Target, an ASCH domain-containing protein from the Terrabacteria group: MNQPAHIEAYWQAFLQQHPESILYETFQFAGGGAIGDTLGALVVAGTKTATCSAYDLYEKEGDALPQVGHYSIVLNSREEVLALIQTTHVEIVPFNEVSEEFALAEGEGDYEDWWEGHVRFFSQLLPQYDVPYREDMLVVCERFRVVQ

Starting antibody Fv: VH: EVKLHQSGAELVNPGASVKISCKAPGYNGILNFMEWVKQRPGHGLEWIGEILVGVGEPNYNEKFKDKATFTADTSSNTAYMQLSSLTSDDSAVYYCAKGFYKYWGQGTTVTVSS VL: DIELTQSPSSMYASLGERVTITCKASQDYQGWFNWFQQKPGKSPKTLIYHTSKLKDGVPSRFSGSGSGQDYSLIISSLEFEDMGIYYCLQHRPGLATFGGGTKLELK

Structure prediction before any mutation:
């Protein structure tokens, strides 16, 4: 995986102090842009402690699911490091069965705000991969903590 | 129930500008759109565009992109629409809406004098 | 761009009658489809969102259906309070189109 040198240096510095740590991914929320920057800022502020993603895209792209204890690096749209997070919980549920408690942990508003935002996001994203949007599609619900 | 409150009616001269506000009290959704809709007297509804309030990024109907400018104040949960270079064709009721158009403002009447 | 052809543009109907209003999209946009009622001097009132979901507080005599390019609003048994203008809407982020409206008058 080709990483900018500053991101690789960031991870290597953490790994030096925590040598058994596993990096799962380096990413921008919502595919990046201004939305990604806003969601990343919520993580830094401590108000966003959860995220969900479309299960079918993991299989479509051949990606491993997130695992408890693994780390990820959150970036902004300029590829600057915003935070290091660690996965604390992973659950796969139907999108329309995601709990209000989980939705609130995403820090993106109340449950109606969370639902509307994710309906819009998935409805635009999934067709790009030839995956149909459905209200009962599986989502990967991930909780995390900010490490640094 | 979400209640959207719009600023009051405006009587303006041709060529002037007007700024309409739409406030969603108790609203804290960062990633939701506020929609703007025009209705001329005796006419149907016409989409002007939308703004993602928490981010401040607008989408415009191409017909209105030189007429309307959207802004937002996240701290007050208020969206704004400015209409510029007003003509008689701009005389209308303007609505805001959110939540997949489940919630509508009361409307703001703009009258462009002759 | 997407055009919505709403039919009929106006109609007369009797109390208790089944009323059907249709919207045809010029292409399958895979957006969300809503229906509204508007009374004179009032803002639009949402009846149906996401094609068939009834908004809370709207009477169960209203229903919506459709897929692809063809969508319908049905009033199973017309009541006096149902007089007004009905609009359809198809929308997604960055794009929205209203139908031309249907004026429903009681006979």

The site is largely helical, with a hydrophobic patch around I35, L39 and L42 and a mostly polar stretch from E112 to S123. Binder residues carry H: (heavy chain) or L: (light chain), and target residues have no prefix. Numbering is sequential along each chain, not by an antibody scheme. All structures and outcomes here are computed, and none is measured. Each mutant is built on and compared with the reference, the best design up to that point.

The first mutant combines H:G54F in CDR-H2 with H:K102H in CDR-H3. H:G54 grazes T38, and H:K102 forms salt bridges with E112 and E116. The pair is predicted to be deleterious. No reliable pose emerges, so the cause is uncertain: histidine is shorter than lysine and mostly uncharged, while phenylalanine may not fit where glycine sits.

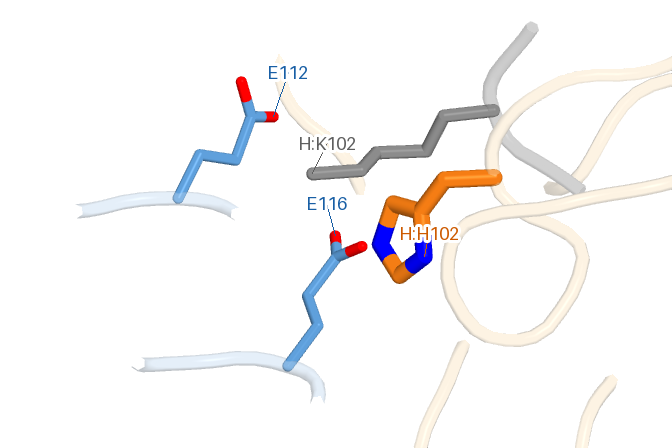
H:K102H with E112 and E116, showing the old side chain in gray, the new one in orange and target residues in blue. The close-ups each come from a single predicted structure, whose polar contacts are dashed; some don't hold up in repeat predictions, and the text doesn't count them.

L:G31L and L:W32E change neighbors in CDR-L1. The glycine has no stable target contact, whereas the tryptophan lies against V119, R120 and S123. The modelled interaction gets stronger, and this mutant becomes the reference. L:L31 rests on S123, and L:E32 makes no lasting contact. Elsewhere, H:L31 gains a backbone hydrogen bond with E108 and H:F33 reaches E116. Removing the bulky ring may let the heavy chain settle differently, but neither mutation can be credited alone.

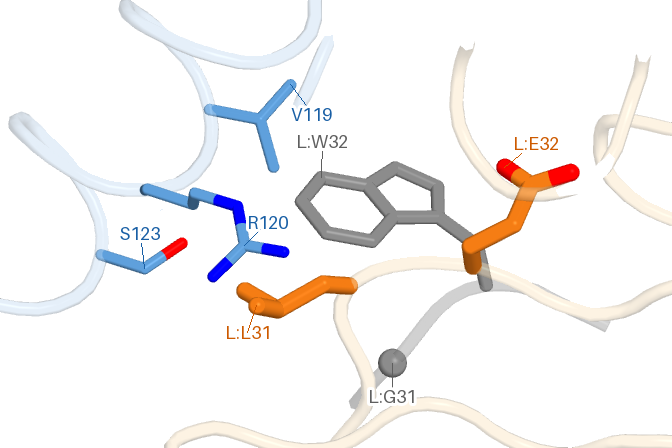
L:W32E and L:G31L with V119, R120 and S123, the old binder superimposed on the new pose.

H:Y27K replaces a CDR-H1 tyrosine that lies against D113 and hydrogen-bonds to it. The mutant scores below the reference. Despite its complementary charge, the lysine finds no stable partner, which suggests that a flexible amine cannot stand in for a hydroxyl held on a rigid ring.

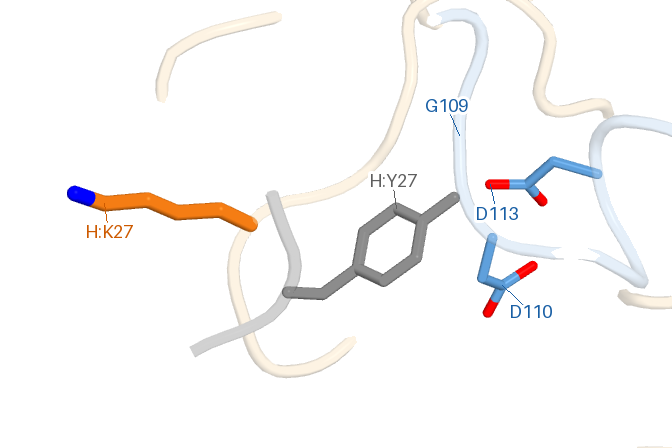
H:Y27K with G109, D110 and D113.

The next mutant pairs H:G54P with H:F100Y. H:G54 has no persistent contact, while H:F100, in CDR-H3, sits against E116 and R120. The combination is predicted to be harmful. The tyrosine reaches W115 and V119 as well, and the proline stays off the target, so the contacts do not explain the result. Proline could strain CDR-H2, or the added hydroxyl could be costly to bury.

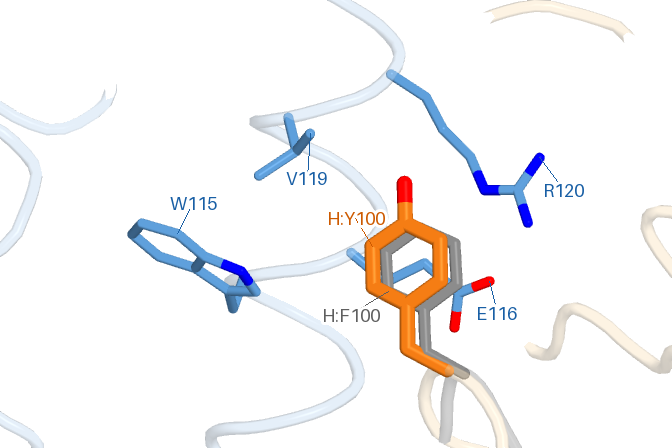
H:F100Y with W115, E116, V119 and R120.

H:I30V removes a methyl group from a CDR-H1 residue that touches L42 and shares a backbone hydrogen bond with E108. It is predicted to be beneficial and is carried forward. Valine keeps both interactions, and L:H50 now contacts W115. The smaller branched side chain may seat the loop more comfortably while still suiting the hydrophobic L42.

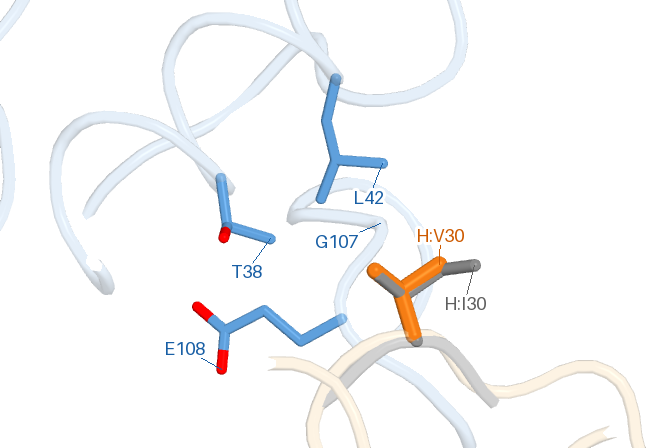
H:I30V with T38, L42, G107 and E108.

H:G29S adds a side chain at the preceding position, where glycine only brushes E108, G109 and D113. The modelled interaction gets much weaker. Serine hydrogen-bonds to D113 and the E108 backbone, but the bond from H:Y27 to D113 disappears, as does that from the H:F100 backbone to E116. The new bonds appear to displace more useful ones, and the loop may need the flexibility of glycine.

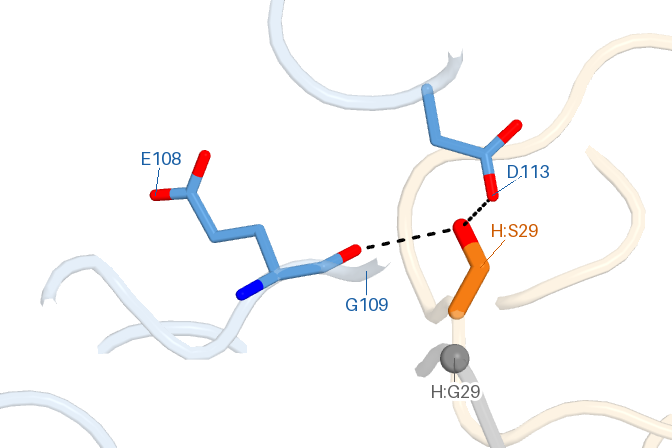
H:G29S with E108, G109 and D113.

H:F33I and H:L52E are introduced together. H:F33, in CDR-H1, lies against E116 and R120, and H:L52, in CDR-H2, against I35. This mutant comes out far behind in the prediction. Isoleucine retains only R120, glutamate hardly reaches I35, and the pose shifts, separating H:Y27 from D113 and H:V30 from L42. Both losing the ring and placing a charge beside a hydrophobic residue are plausible causes.

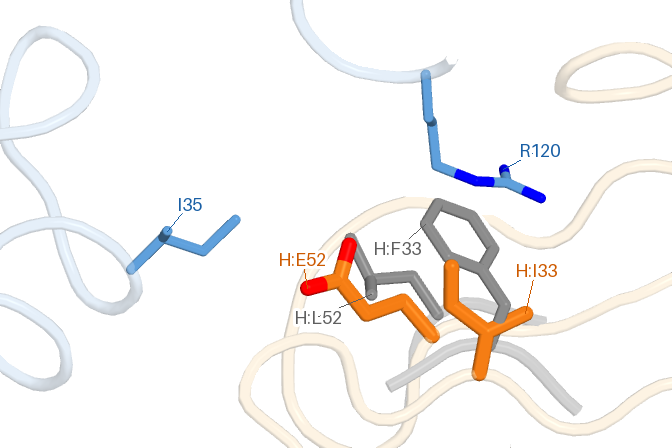
H:F33I and H:L52E with I35 and R120, the old binder superimposed on the new pose.

L:H91V alters a CDR-L3 histidine in marginal contact with R120. The mutant scores above the reference and replaces it. Valine has no stable target contact, and H:K102 loses its packing against E112, so the contacts offer no clear explanation. The benefit may be indirect, through the way the binder's own loops fit together.

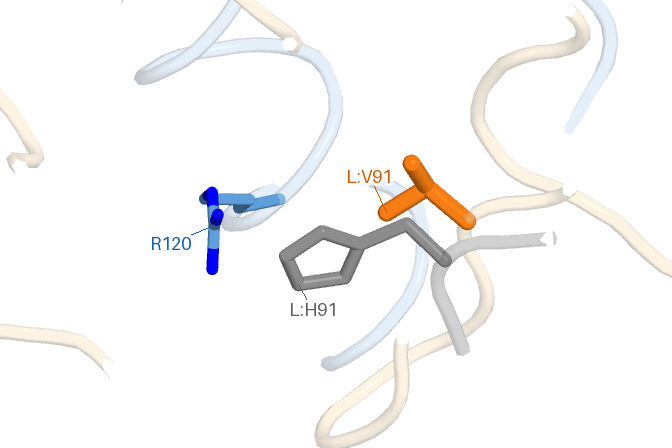
L:H91V with R120.

H:F100L exchanges an aromatic side chain for an aliphatic one. In the current reference, the phenylalanine spans W115, E116, V119 and R120, and its backbone hydrogen-bonds to E116. The mutation is predicted to be strongly deleterious. Leucine touches only E116, and the backbone bond is gone. Hydrophobicity alone seems insufficient, probably because covering this face of the helix takes a broad, flat ring.

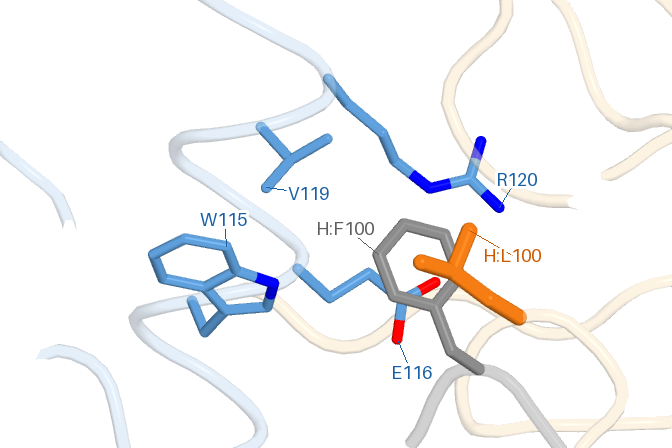
H:F100L with W115, E116, V119 and R120.

H:F33N puts a small amide in place of the ring that contacts E116 and R120. The modelled interaction gets weaker. Asparagine keeps only R120, H:L31 leaves T38 and L39, and H:Y27 loses its hydrogen bond to D113. Since isoleucine also fails to reach E116, the phenylalanine probably serves both to cover these long side chains and to position CDR-H1.

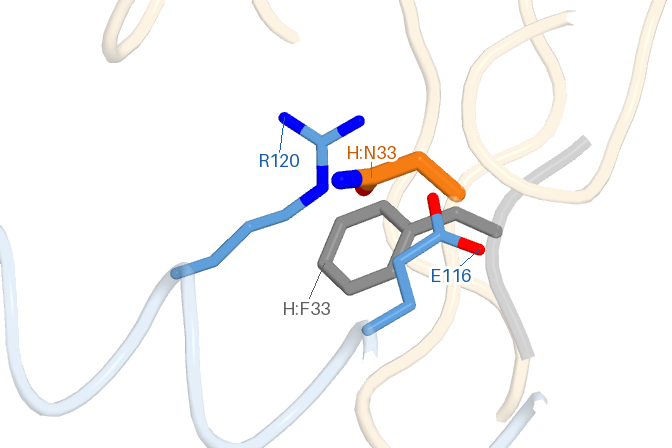
H:F33N with E116 and R120.

L:Y29D and L:E32L both lie in CDR-L1, where the tyrosine skims S123 and Y133 and the glutamate has no stable contact. Together they are predicted to be harmful. Neither new residue engages the target. At a distance, the salt bridge from H:K98 to D113, the H:F100 backbone bond to E116 and the contact of H:L31 with T38 are lost, suggesting an indirect effect on how the heavy chain sits.

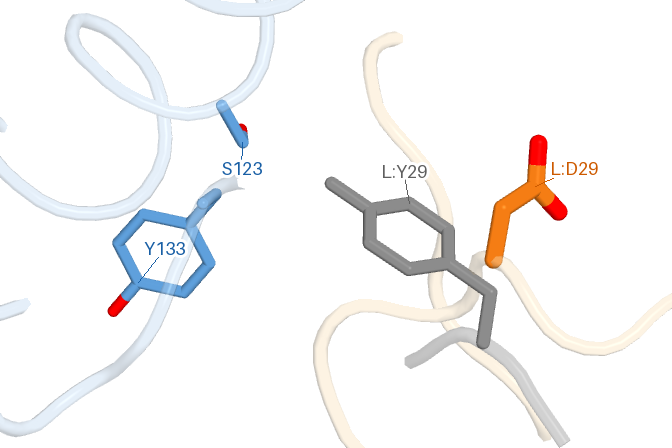
L:Y29D, from the mutant that also carries L:E32L, with S123 and Y133.

L:Y29D is next combined with H:Y101I, which replaces a CDR-H3 tyrosine with no persistent target contact. This pair is predicted to be neutral, and the reference stands. Neither new side chain holds a contact, though L:L31 gains S123 and Y133. The same H:K98 and H:F100 bonds are lost as in the previous mutant, so they alone cannot explain its decline. The comparison points tentatively to L:E32L, although H:Y101I could be masking a cost of L:Y29D.

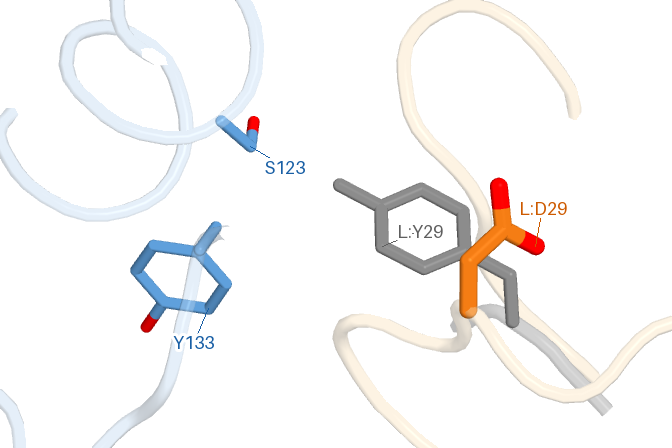
L:Y29D, from the mutant that also carries H:Y101I, with S123 and Y133.

H:Y27F deletes just the hydroxyl from the tyrosine that touches and hydrogen-bonds to D113. The mutant scores far below the reference. Phenylalanine has no stable contact, and H:V30 and H:L31 both lose their backbone bonds with E108. The hydroxyl appears to anchor CDR-H1, and a bare hydrophobic ring is a poor match for this acidic surface.

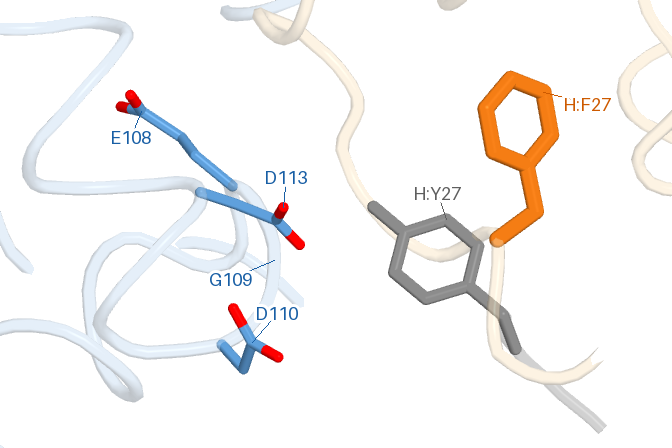
H:Y27F with E108, G109, D110 and D113.

L:H50I replaces the CDR-L2 histidine that rests against W115. It comes out behind in the prediction. Isoleucine makes only glancing contact with W115 and E135, and the other contacts are unchanged. A flat imidazole probably meets the tryptophan better than a branched aliphatic group does.

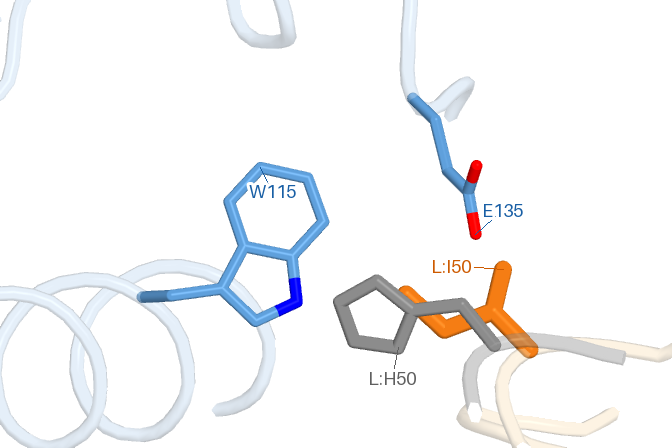
L:H50I with W115 and E135.

H:F100W enlarges the ring that covers W115, E116, V119 and R120. The change is predicted to be harmless but brings no clear gain, and it is not kept. Tryptophan gives up W115, retains the other contacts and hydrogen-bonds to E116. Set against the leucine result, this supports a need for an aromatic ring, with some latitude in size.

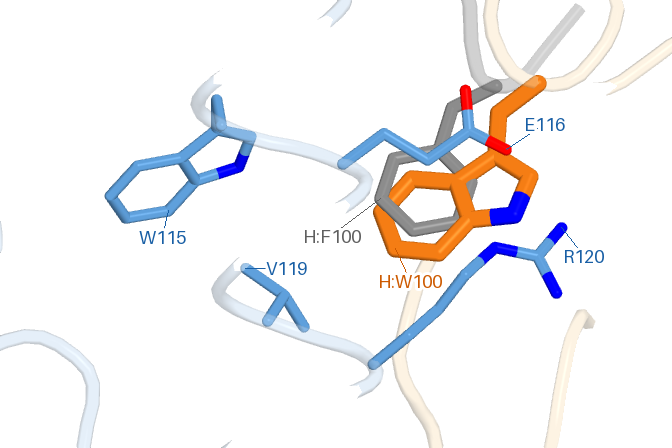
H:F100W with W115, E116, V119 and R120.

H:Y27S keeps a hydroxyl but removes the ring that lies against D113. The modelled interaction gets weaker. Serine makes no lasting contact, H:K98 loses its salt bridge to D113, and H:L31 leaves T38 and L39. Serine is presumably too short, and the substitutions at this position together imply that both ring and hydroxyl are needed.

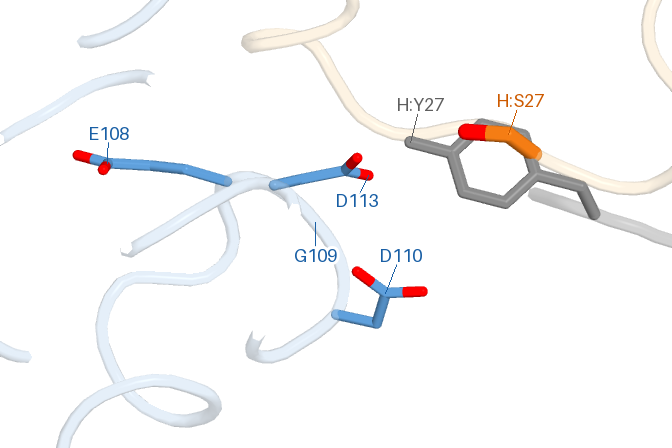
H:Y27S with E108, G109, D110 and D113.

The best design carries H:I30V, L:G31L, L:W32E and L:H91V. It scores far above the starting Fv, and its interface is predicted with confidence.

Final sequence: VH: EVKLHQSGAELVNPGASVKISCKAPGYNGVLNFMEWVKQRPGHGLEWIGEILVGVGEPNYNEKFKDKATFTADTSSNTAYMQLSSLTSDDSAVYYCAKGFYKYWGQGTTVTVSS VL: DIELTQSPSSMYASLGERVTITCKASQDYQLEFNWFQQKPGKSPKTLIYHTSKLKDGVPSRFSGSGSGQDYSLIISSLEFEDMGIYYCLQVRPGLATFGGGTKLELK

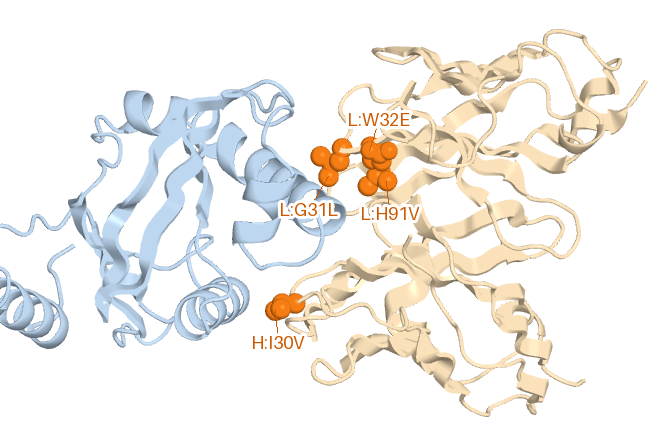
The final complex, with the target in pale blue, the binder in pale orange and side chains that differ from the start as orange spheres.

Against this target, the predictions favor an interface carried mainly by the heavy chain. The best-supported features are tyrosine at H:27 to reach D113, glycine at H:29, phenylalanine at H:33 over E116 and R120, and phenylalanine or tryptophan at H:100 against the same helix. Aliphatic residues at H:30, H:31, H:52 and H:55 cover the hydrophobic patch, with valine preferred to isoleucine at H:30, while the CDR-H1 backbone pairs with E108. Complementary charges complete the modelled site, although none is tested alone: H:K98 meets D113, H:K102 meets E112, and H:E35 and H:E50 meet R120, with H:E35 also close to the like-charged E116.

On the light chain, the predictions favor histidine at L:50 against W115, valine at L:91, and the combination of leucine at L:31, which ends up against V119, with glutamate at L:32. They disfavor replacing the rings at H:27, H:33, H:100 or L:50 with nonaromatic side chains, removing the H:Y27 hydroxyl, and adding hydrogen bonds at the expense of those that already hold CDR-H1 on the target.